How do you grip a surface that is charged in one place and greasy right next door? This site on antibiotic biosynthesis monooxygenase from Gammaproteobacteria sets helices studded with glutamates and an arginine beside strands bearing hydrophobic side chains. A binder has to suit both.

The target sequence: MLTIIARPTVDPTQLEKVKAAMLELVMQSRQEEGCLFYELHQDKQQSNRFVFVETWQNKALWKQHMEGEAIRTFNEKISGAIIGFELQEMTKIA

The starting binder, a 114-residue nanobody (VHH): QVQLVESGGGLVQVGGSLRLSCVVSGSDFSLFWVGWYRQAPGKRREMVADISGRGRPYYAGSVKGRFTISRDNAKKTSYLQMNNVKPEDTGVYYCRLVFFLDYWGQGTQVTVSS

Co-folded model of the target and the binder:
Amino acid sequence: MLTIIARPTVDPTQLEKVKAAMLELVMQSRQEEGCLFYELHQDKQQSNRFVFVETWQNKALWKQHMEGEAIRTFNEKISGAIIGFELQEMTKIA
Amino acid sequence: QVQLVESGGGLVQVGGSLRLSCVVSGSDFSLFWVGWYRQAPGKRREMVADISGRGRPYYAGSVKGRFTISRDNAKKTSYLQMNNVKPEDTGVYYCRLVFFLDYWGQGTQVTVSS
Repeated sequence: MLTIIARPTVDPTQLEKVKAAMLELVMQSRQEEGCLFYELHQDKQQSNRFVFVETWQNKALWKQHMEGEAIRTFNEKISGAIIGFELQEMTKIA
Repeated sequence: QVQLVESGGGLVQVGGSLRLSCVVSGSDFSLFWVGWYRQAPGKRREMVADISGRGRPYYAGSVKGRFTISRDNAKKTSYLQMNNVKPEDTGVYYCRLVFFLDYWGQGTQVTVSS
């Protein structure tokens, strides 16, 4: 099993547009093969910072997600609006 | 540091062909979607084509059947083959890489003349 932690920082002037796109991505991704868990969290102190928490059956199915239409559509909607990004591939240990 | 270098732009006659290249450094190229965009004078930048990390292409309706996007992940390079070019294809062509953050090249000019 693969855990993905993705931490986008959003341009504050585009926050509503990007948040709407992120919510659509969550809904679409939950329907994809191999998606076991997919959530979006918003930082309580810095509202333009978000965390995606994802669990996938394996890395191949996560890569298929990254190749898919949901991600393609998302990339078009958020063009120029992400100002910071970190991603970690993790193993759940507890 | 991710860096993009476009090349292959220039003057081309109506009905002619031109091949653009985008060479990428400083990243795991295979994780990125690659896009080609263009901007004509006085118009917004528009998507021309994009391609997934595994090579699945998509095209704007205005170029479908005339342009072909491709990528060589070993060479970290994307290509845009422009065939049967029209005056409306004139503009600055930009390469885009995206994995949440997006990166843009400086652009390469394509001018279609009669």

Residues are numbered sequentially along each chain, not by an antibody scheme. All structures and outcomes here are computed rather than measured, so real binding may differ.

At the start, the binder's CDR3 loop lays Phe99, Phe100 and Leu101 against the hydrophobic patch, flanked by Arg96 and Asp102. CDR1, CDR2 and framework Tyr37 face the target's charged stretch from Glu67 to Glu76. Each candidate mutates the working design, meaning the best one so far.

## Tryptophan at 99

Q: Relative to the starting design, would p.Phe99Trp be expected to raise or lower binding?

A: Lower it, most likely. Tryptophan rests on the target's Met66, Phe85 and Leu87 just as phenylalanine does, while binder Arg96 stops leaning on target Ser79. The larger ring finds no new partner and may nudge the loop. Phe99 stays.

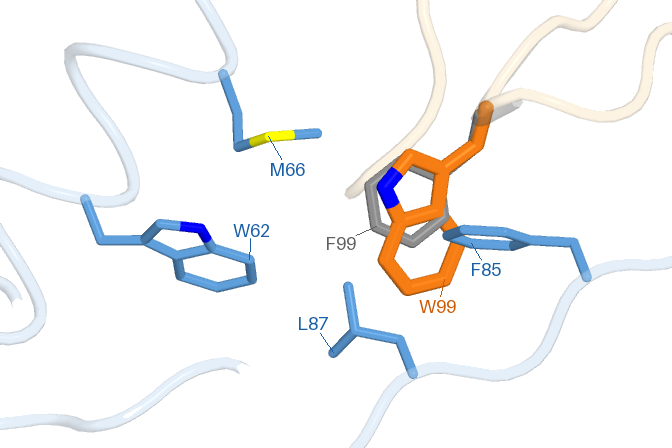
The p.Phe99Trp mutation, with the old side chain in gray, the new one in orange, and target Trp62, Met66, Phe85 and Leu87 in blue. Here and below, any dashes link polar atoms that lie close in one sampled model; the discussion ignores those that don't recur across predictions.

## Aliphatic swaps in CDR3

Q: Would the binder bind better or worse after p.Val98Leu/p.Phe100Leu/p.Leu101Ile?

A: Far worse, the prediction says. Originally, binder Val98 touches target Asn75, Phe100 sits among the target's aromatic rings, and Leu101 lies along target Ile82 to Phe85. The mutant cannot be placed reliably on the target. Losing the ring at 100 is a plausible cause, but the mutations cannot be judged separately, and none is kept.

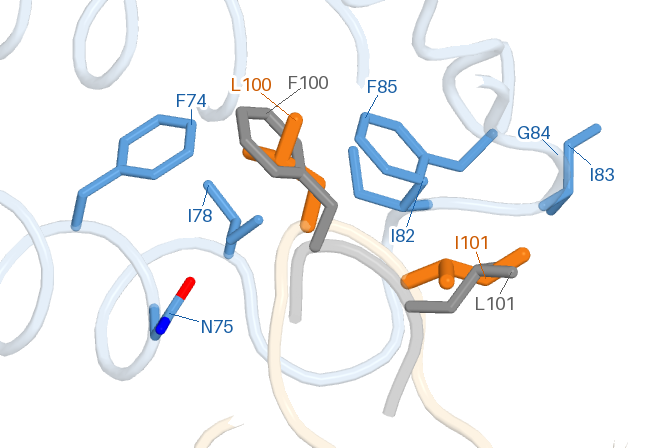
The p.Phe100Leu/p.Leu101Ile mutations near target Phe74, Asn75, Ile78 and Ile82 to Phe85.

## Tryptophan at 100

Q: How is predicted binding affected by p.Phe100Trp?

A: It isn't, really. Tryptophan keeps the contacts with target Pro8, Phe52, Phe74 and Phe85 and adds Ile82, while binder Phe99 slips off target Leu87. This pocket seems to accept a larger aromatic without rewarding it, so Phe100 remains.

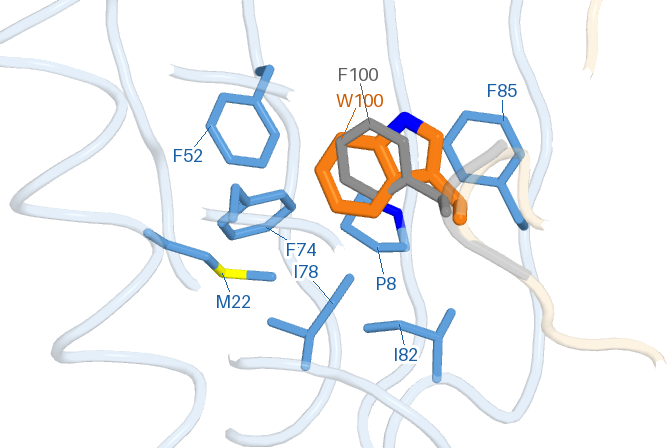
The p.Phe100Trp mutation among target residues including Pro8, Phe52, Phe74, Ile82 and Phe85.

## Methionine at 99

Q: Does p.Phe99Met strengthen binding to the target?

A: No, modelled binding stays about the same. Flexible methionine covers target Met66 and Phe85 but misses Leu87. Binder Ser52 and Gly53 lose their hydrogen bonds to target Glu67, and binder Arg96 no longer rests on target Ser79. Perhaps in compensation, binder Arg54 gains a salt bridge to Glu67, and the binder's Phe100 backbone bonds to target Asn75. The working design is unchanged.

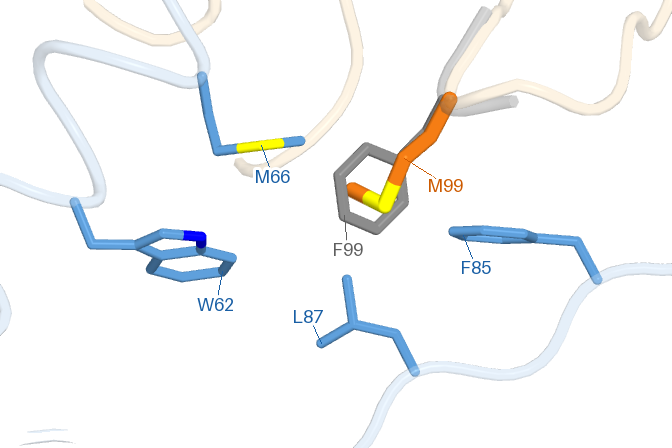
The p.Phe99Met mutation beside target Trp62, Met66, Phe85 and Leu87.

## Glutamate at 50

Q: Should we expect p.Asp50Glu to raise or lower binding relative to the working design?

A: Lower it, most likely. Either acid at this CDR2 position forms a salt bridge with target Arg72, close to the like charge of target Glu76. The longer one loses its snug fit against Arg72, and Glu76 loses its hydrogen bond from binder Tyr37 and its salt bridge with binder Arg96. Extra length appears to upset this charged network, so Asp50 stays.

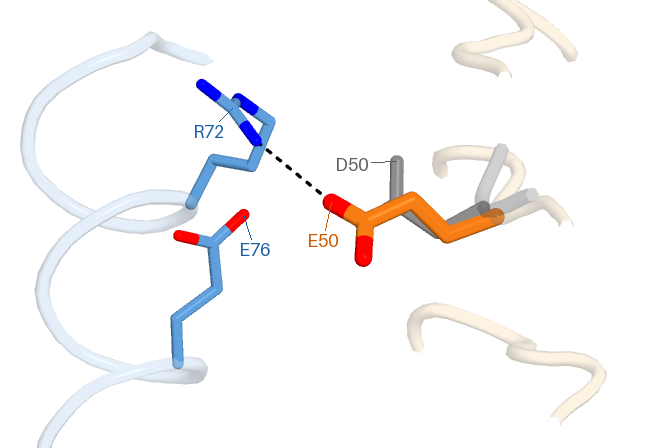
The p.Asp50Glu mutation with target Arg72 and Glu76.

## Arginine at 58

Q: Would the nanobody bind better or worse after p.Tyr58Arg?

A: Worse, as modelled. This CDR2 tyrosine hydrogen-bonds to target Glu69 and lies against target Arg72. Arginine gives up that bond and brings a positive charge next to Arg72, which probably repels it. Binder Tyr37, Asp50 and Arg96 also lose contacts, and the mutation is dropped.

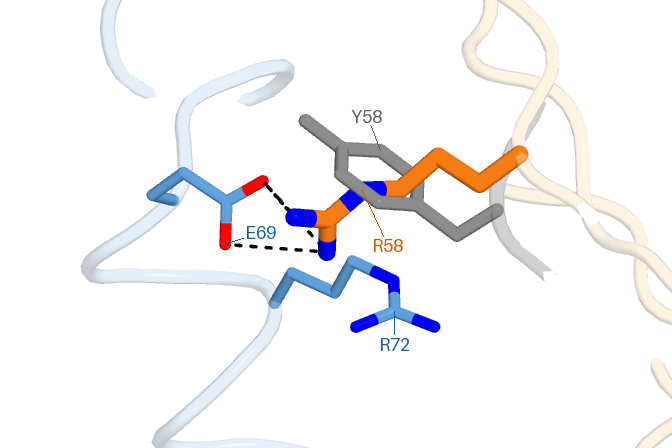
The p.Tyr58Arg mutation beside target Glu69 and Arg72.

## Phenylalanine at 58

Q: What does p.Tyr58Phe do to computed binding?

A: Very little. Removing the hydroxyl removes the hydrogen bond to target Glu69, but the ring still lies against target Arg72. That suggests the bond is worth little, as is common where water can stand in. Tyr58 is retained.

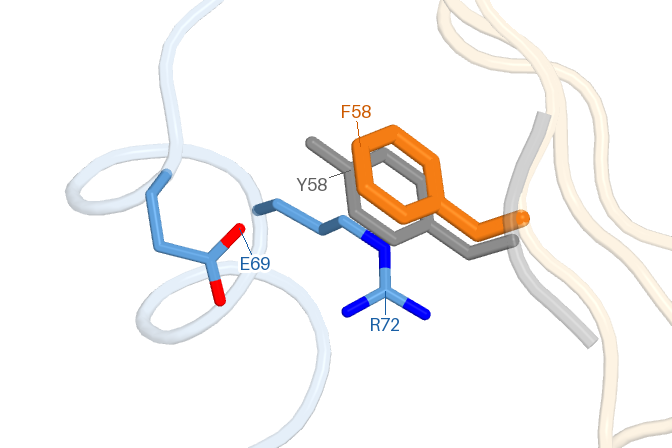
The p.Tyr58Phe mutation beside target Glu69 and Arg72.

## Glutamate at 102

Q: Does p.Asp102Glu strengthen binding?

A: Yes, it is predicted to. Glutamate preserves the hydrogen bonds to target Ser79 and the Gly80 backbone, and it also nestles against Ser79, a contact that binder Arg96 gives up. The extra methylene may let the acid reach this target loop more comfortably. Glu102 joins the working design.

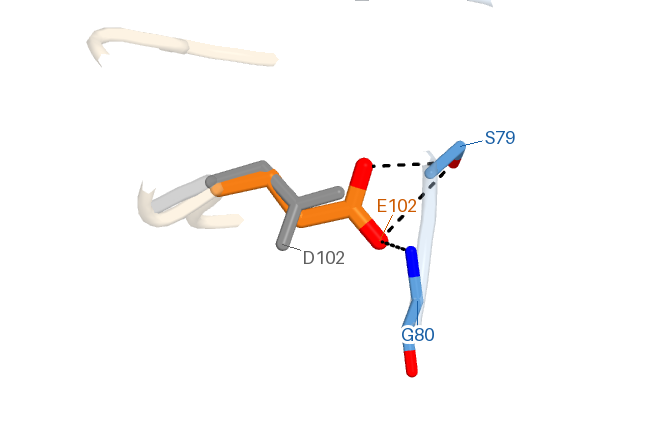
The p.Asp102Glu mutation with target Ser79 and Gly80.

## Histidines at 52 and 96, isoleucine at 99

Q: Would p.Ser52His/p.Arg96His/p.Phe99Ile be expected to raise or lower binding?

A: Lower it, and by a lot. In the working design, binder Ser52 and Arg96 hydrogen-bond to target Glu67 and the Asn75 backbone respectively, and binder Phe99 covers the hydrophobic patch. With all of them replaced, no dependable bound arrangement emerges, so there are no new contacts to assign the blame. The candidate is set aside.

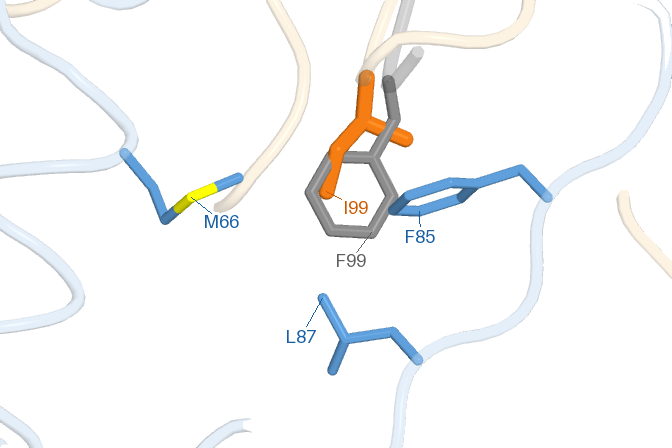
The p.Phe99Ile mutation from this candidate, with target Met66, Phe85 and Leu87.

## Isoleucine at 31

Q: Would the binder bind better or worse after p.Leu31Ile?

A: Better, according to the prediction. Neither side chain at this CDR1 position makes lasting contact with the target. Elsewhere, binder Ser52 settles against target Glu67, and binder Tyr58 loses its bond to target Glu69. These shifts do not clearly explain the gain, though a change in loop shape is possible. Ile31 is carried forward.

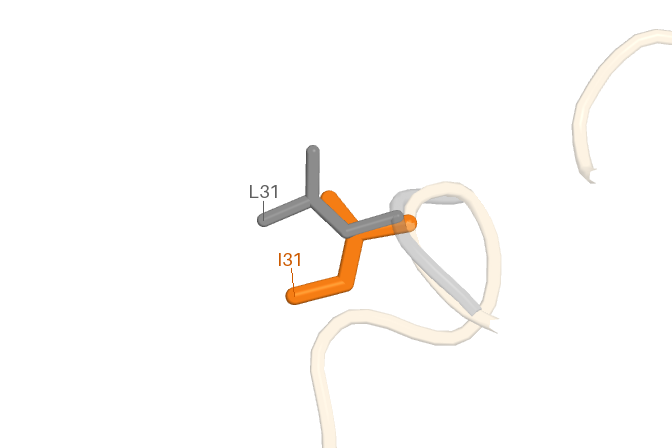
The p.Leu31Ile mutation, with no target residue near enough to draw.

## Leucine at 99

Q: How is modelled binding affected by p.Phe99Leu?

A: Negatively. Leucine holds on to target Phe85 but not Met66 or Leu87, and that thinner coverage may explain the drop. Binder Ser52 and Gly53 also lose their bonds to target Glu67, and binder Leu101 leaves target Gly84, although binder Tyr58 regains its bond to target Glu69. The working design keeps Phe99.

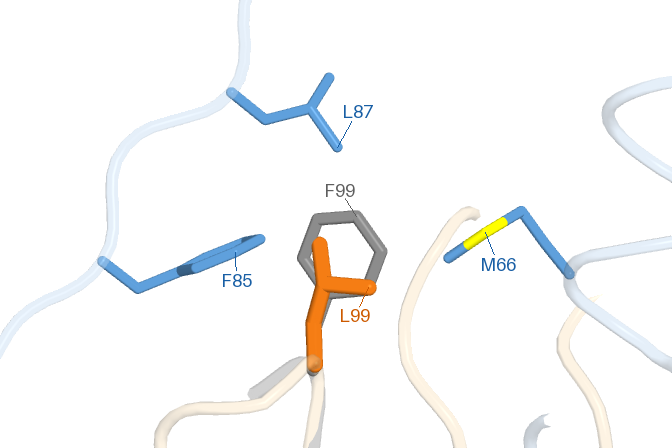
The p.Phe99Leu mutation facing target Met66, Phe85 and Leu87.

## Isoleucine at 99

Q: Does p.Phe99Ile on its own strengthen binding?

A: No, predicted binding gets much weaker. Isoleucine touches target Met66 and Phe85 but not Leu87. The bonds from binder Ser52 and Gly53 to target Glu67 disappear, and binder Asp50 fits less closely against target Arg72, while binder Ile31 and Tyr58 gain contacts. Methionine has similar losses at no clear cost, so contacts alone do not explain this result. Isoleucine's branch next to the backbone may strain the loop. It is not adopted.

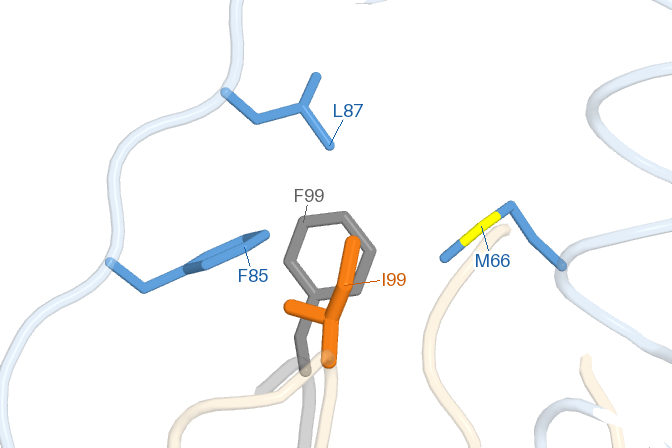
The p.Phe99Ile mutation facing target Met66, Phe85 and Leu87.

## Alanine at 52, leucine at 99, isoleucine at 101

Q: Relative to the working design, would p.Ser52Ala/p.Phe99Leu/p.Leu101Ile be expected to raise or lower binding?

A: Raise it, most likely. Binder Ala52 rests on target Glu67 without serine's hydrogen bond. Leu99 reaches target Met66 and Phe85 but not Leu87, and Ile101 keeps target Ile82, Gly84 and Phe85 while releasing Ile83. Between them, binder Phe100 gains contact with Ile82 and a backbone hydrogen bond to target Asn75. Binder Asp50 loses its close fit to target Arg72, and binder Gly53 its bond to Glu67.

Since leucine at 99 is unfavorable alone, one or both companions apparently compensate, perhaps by reseating CDR3. All three mutations enter the working design.

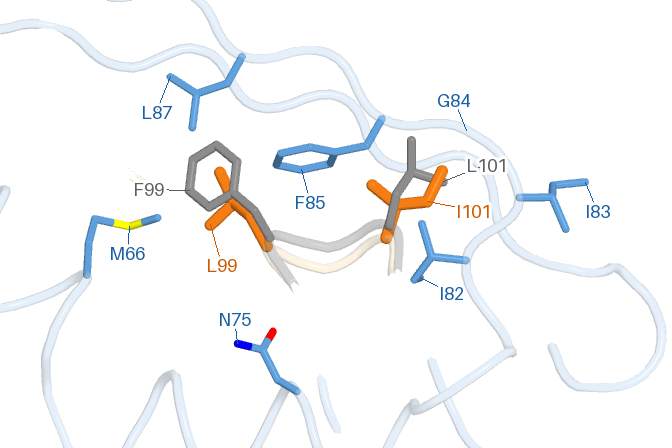
The p.Phe99Leu/p.Leu101Ile mutations with target Met66, Asn75, Ile82 to Phe85 and Leu87.

## Histidine at 58

Q: Would binding be better or worse after p.Tyr58His?

A: Neither, it is expected to be similar. Like tyrosine in this comparison, histidine hydrogen-bonds to target Glu69 and lies against target Arg72. A flat ring seems to be enough here, and Tyr58 stays.

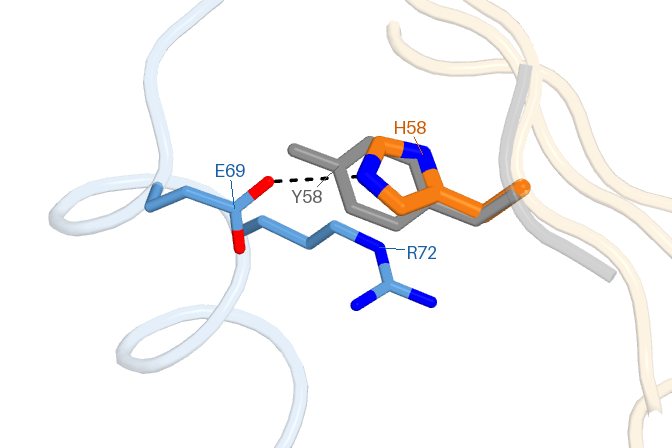
The p.Tyr58His mutation beside target Glu69 and Arg72.

## Tyrosine at 32

Q: How does predicted binding respond to p.Phe32Tyr?

A: It hardly moves. Neither ring at this CDR1 position engages the target consistently, so the added hydroxyl has no evident partner there. Phe32 remains.

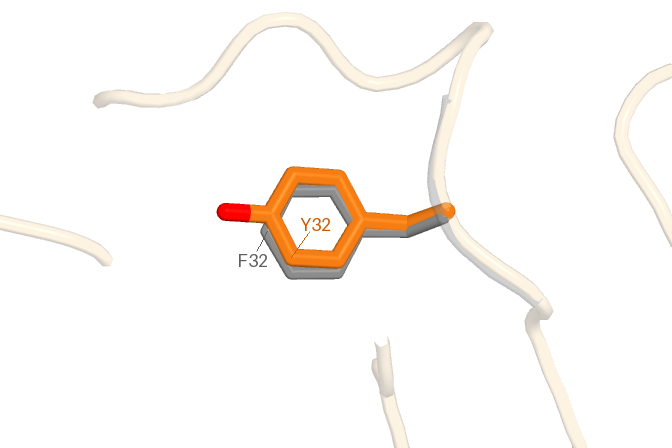
The p.Phe32Tyr mutation, with no target residue close enough to show.

## Valine at 33

Q: Does p.Trp33Val strengthen the binder's hold?

A: No, computed binding gets far weaker. This CDR1 tryptophan donates a hydrogen bond to the target's Met66 backbone and spreads across target Glu67 and Arg72. Valine, small and without a side-chain donor, keeps none of this, which likely explains the fall. Binder Tyr37 also loses its bond to target Glu76. Trp33 stays.

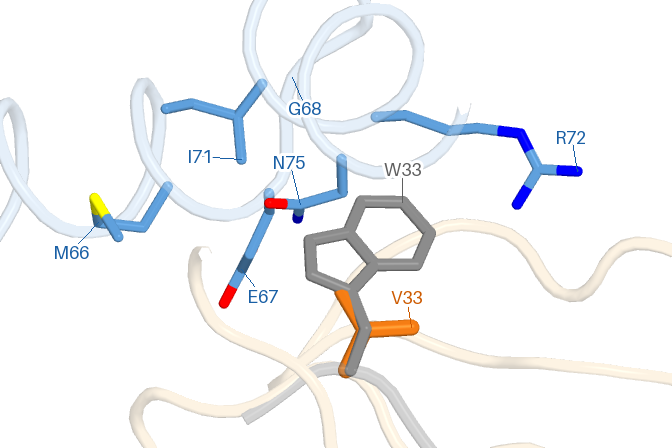
The p.Trp33Val mutation near target residues including Met66, Glu67 and Arg72.

## Aspartate at 30

Q: Would p.Ser30Asp be expected to raise or lower binding?

A: Neither; it would likely leave binding unchanged. The CDR1 serine has no steady partner on the target, and aspartate only grazes target Lys63. The opposite charges probably meet too loosely to matter, and Ser30 is kept.

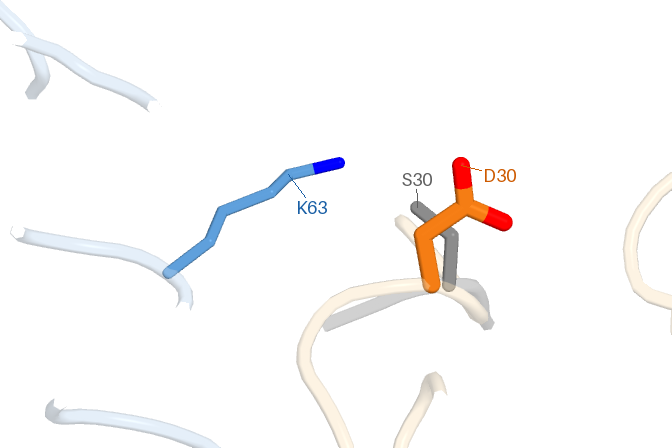
The p.Ser30Asp mutation near target Lys63.

## Histidine at 102

Q: Would the binder bind better or worse after p.Glu102His?

A: Much worse, in the prediction. Histidine still touches target Ser79 but loses the hydrogen bonds to Ser79 and the Gly80 backbone. It bonds to the target's Asn75 backbone instead, and binder Phe100 picks up target Ile71, without making up the difference. This target loop appears to prefer a carboxylate as its hydrogen-bond acceptor. Glu102 stays.

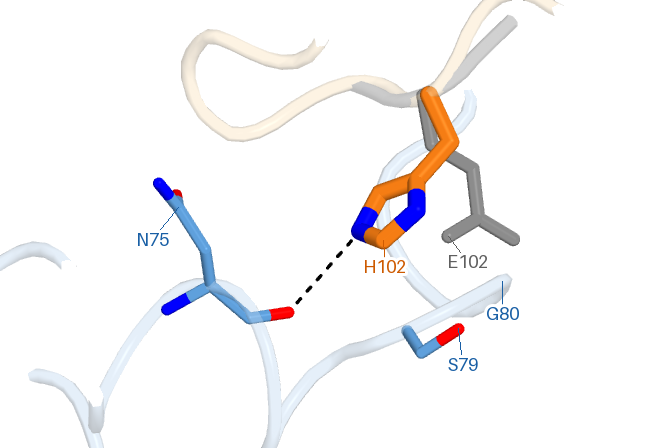
The p.Glu102His mutation with target Asn75, Ser79 and Gly80.

## What this target wants

The best design overall carries p.Leu31Ile/p.Ser52Ala/p.Phe99Leu/p.Leu101Ile/p.Asp102Glu. It is predicted to bind far better than the start, with a confidently modelled interface.

Its sequence: QVQLVESGGGLVQVGGSLRLSCVVSGSDFSIFWVGWYRQAPGKRREMVADIAGRGRPYYAGSVKGRFTISRDNAKKTSYLQMNNVKPEDTGVYYCRLVLFIEYWGQGTQVTVSS

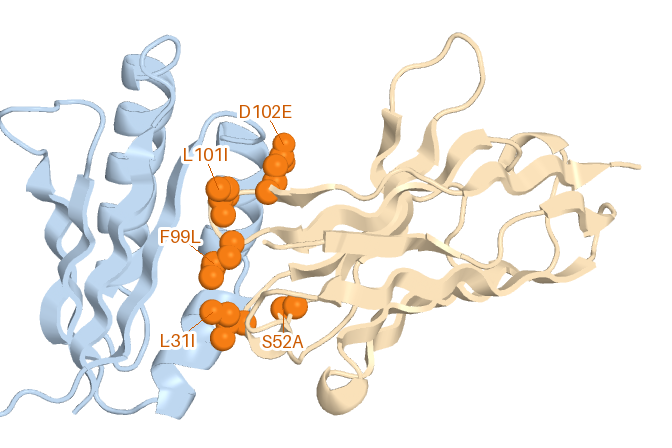
The final complex, with the target in pale blue, the binder in pale orange and side chains that differ from the start as orange spheres.

On the hydrophobic patch, the predictions favor an aromatic at binder position 100, among target Pro8, Phe52, Phe74 and Phe85, with nonpolar neighbors at 99 and 101. Position 99 depends on context: phenylalanine and methionine do about equally well, while leucine is favored only in the company of Ala52 and Ile101. Next door, the target's Ser79 and Gly80 call for an acid at binder position 102, preferably glutamate.

Along the charged helices, the predictions favor tryptophan at binder position 33, the short aspartate at 50 and a flat ring at 58, all gathered around target Arg72. Binder Tyr37 and Arg96 partner target Glu76, though neither is tested alone. Isoleucine at binder position 31 seems to help indirectly.

The predictions argue against shrinking the binder's Trp33, lengthening Asp50, placing arginine at 58, putting tryptophan or isoleucine at 99, and trading the acid at 102 for histidine.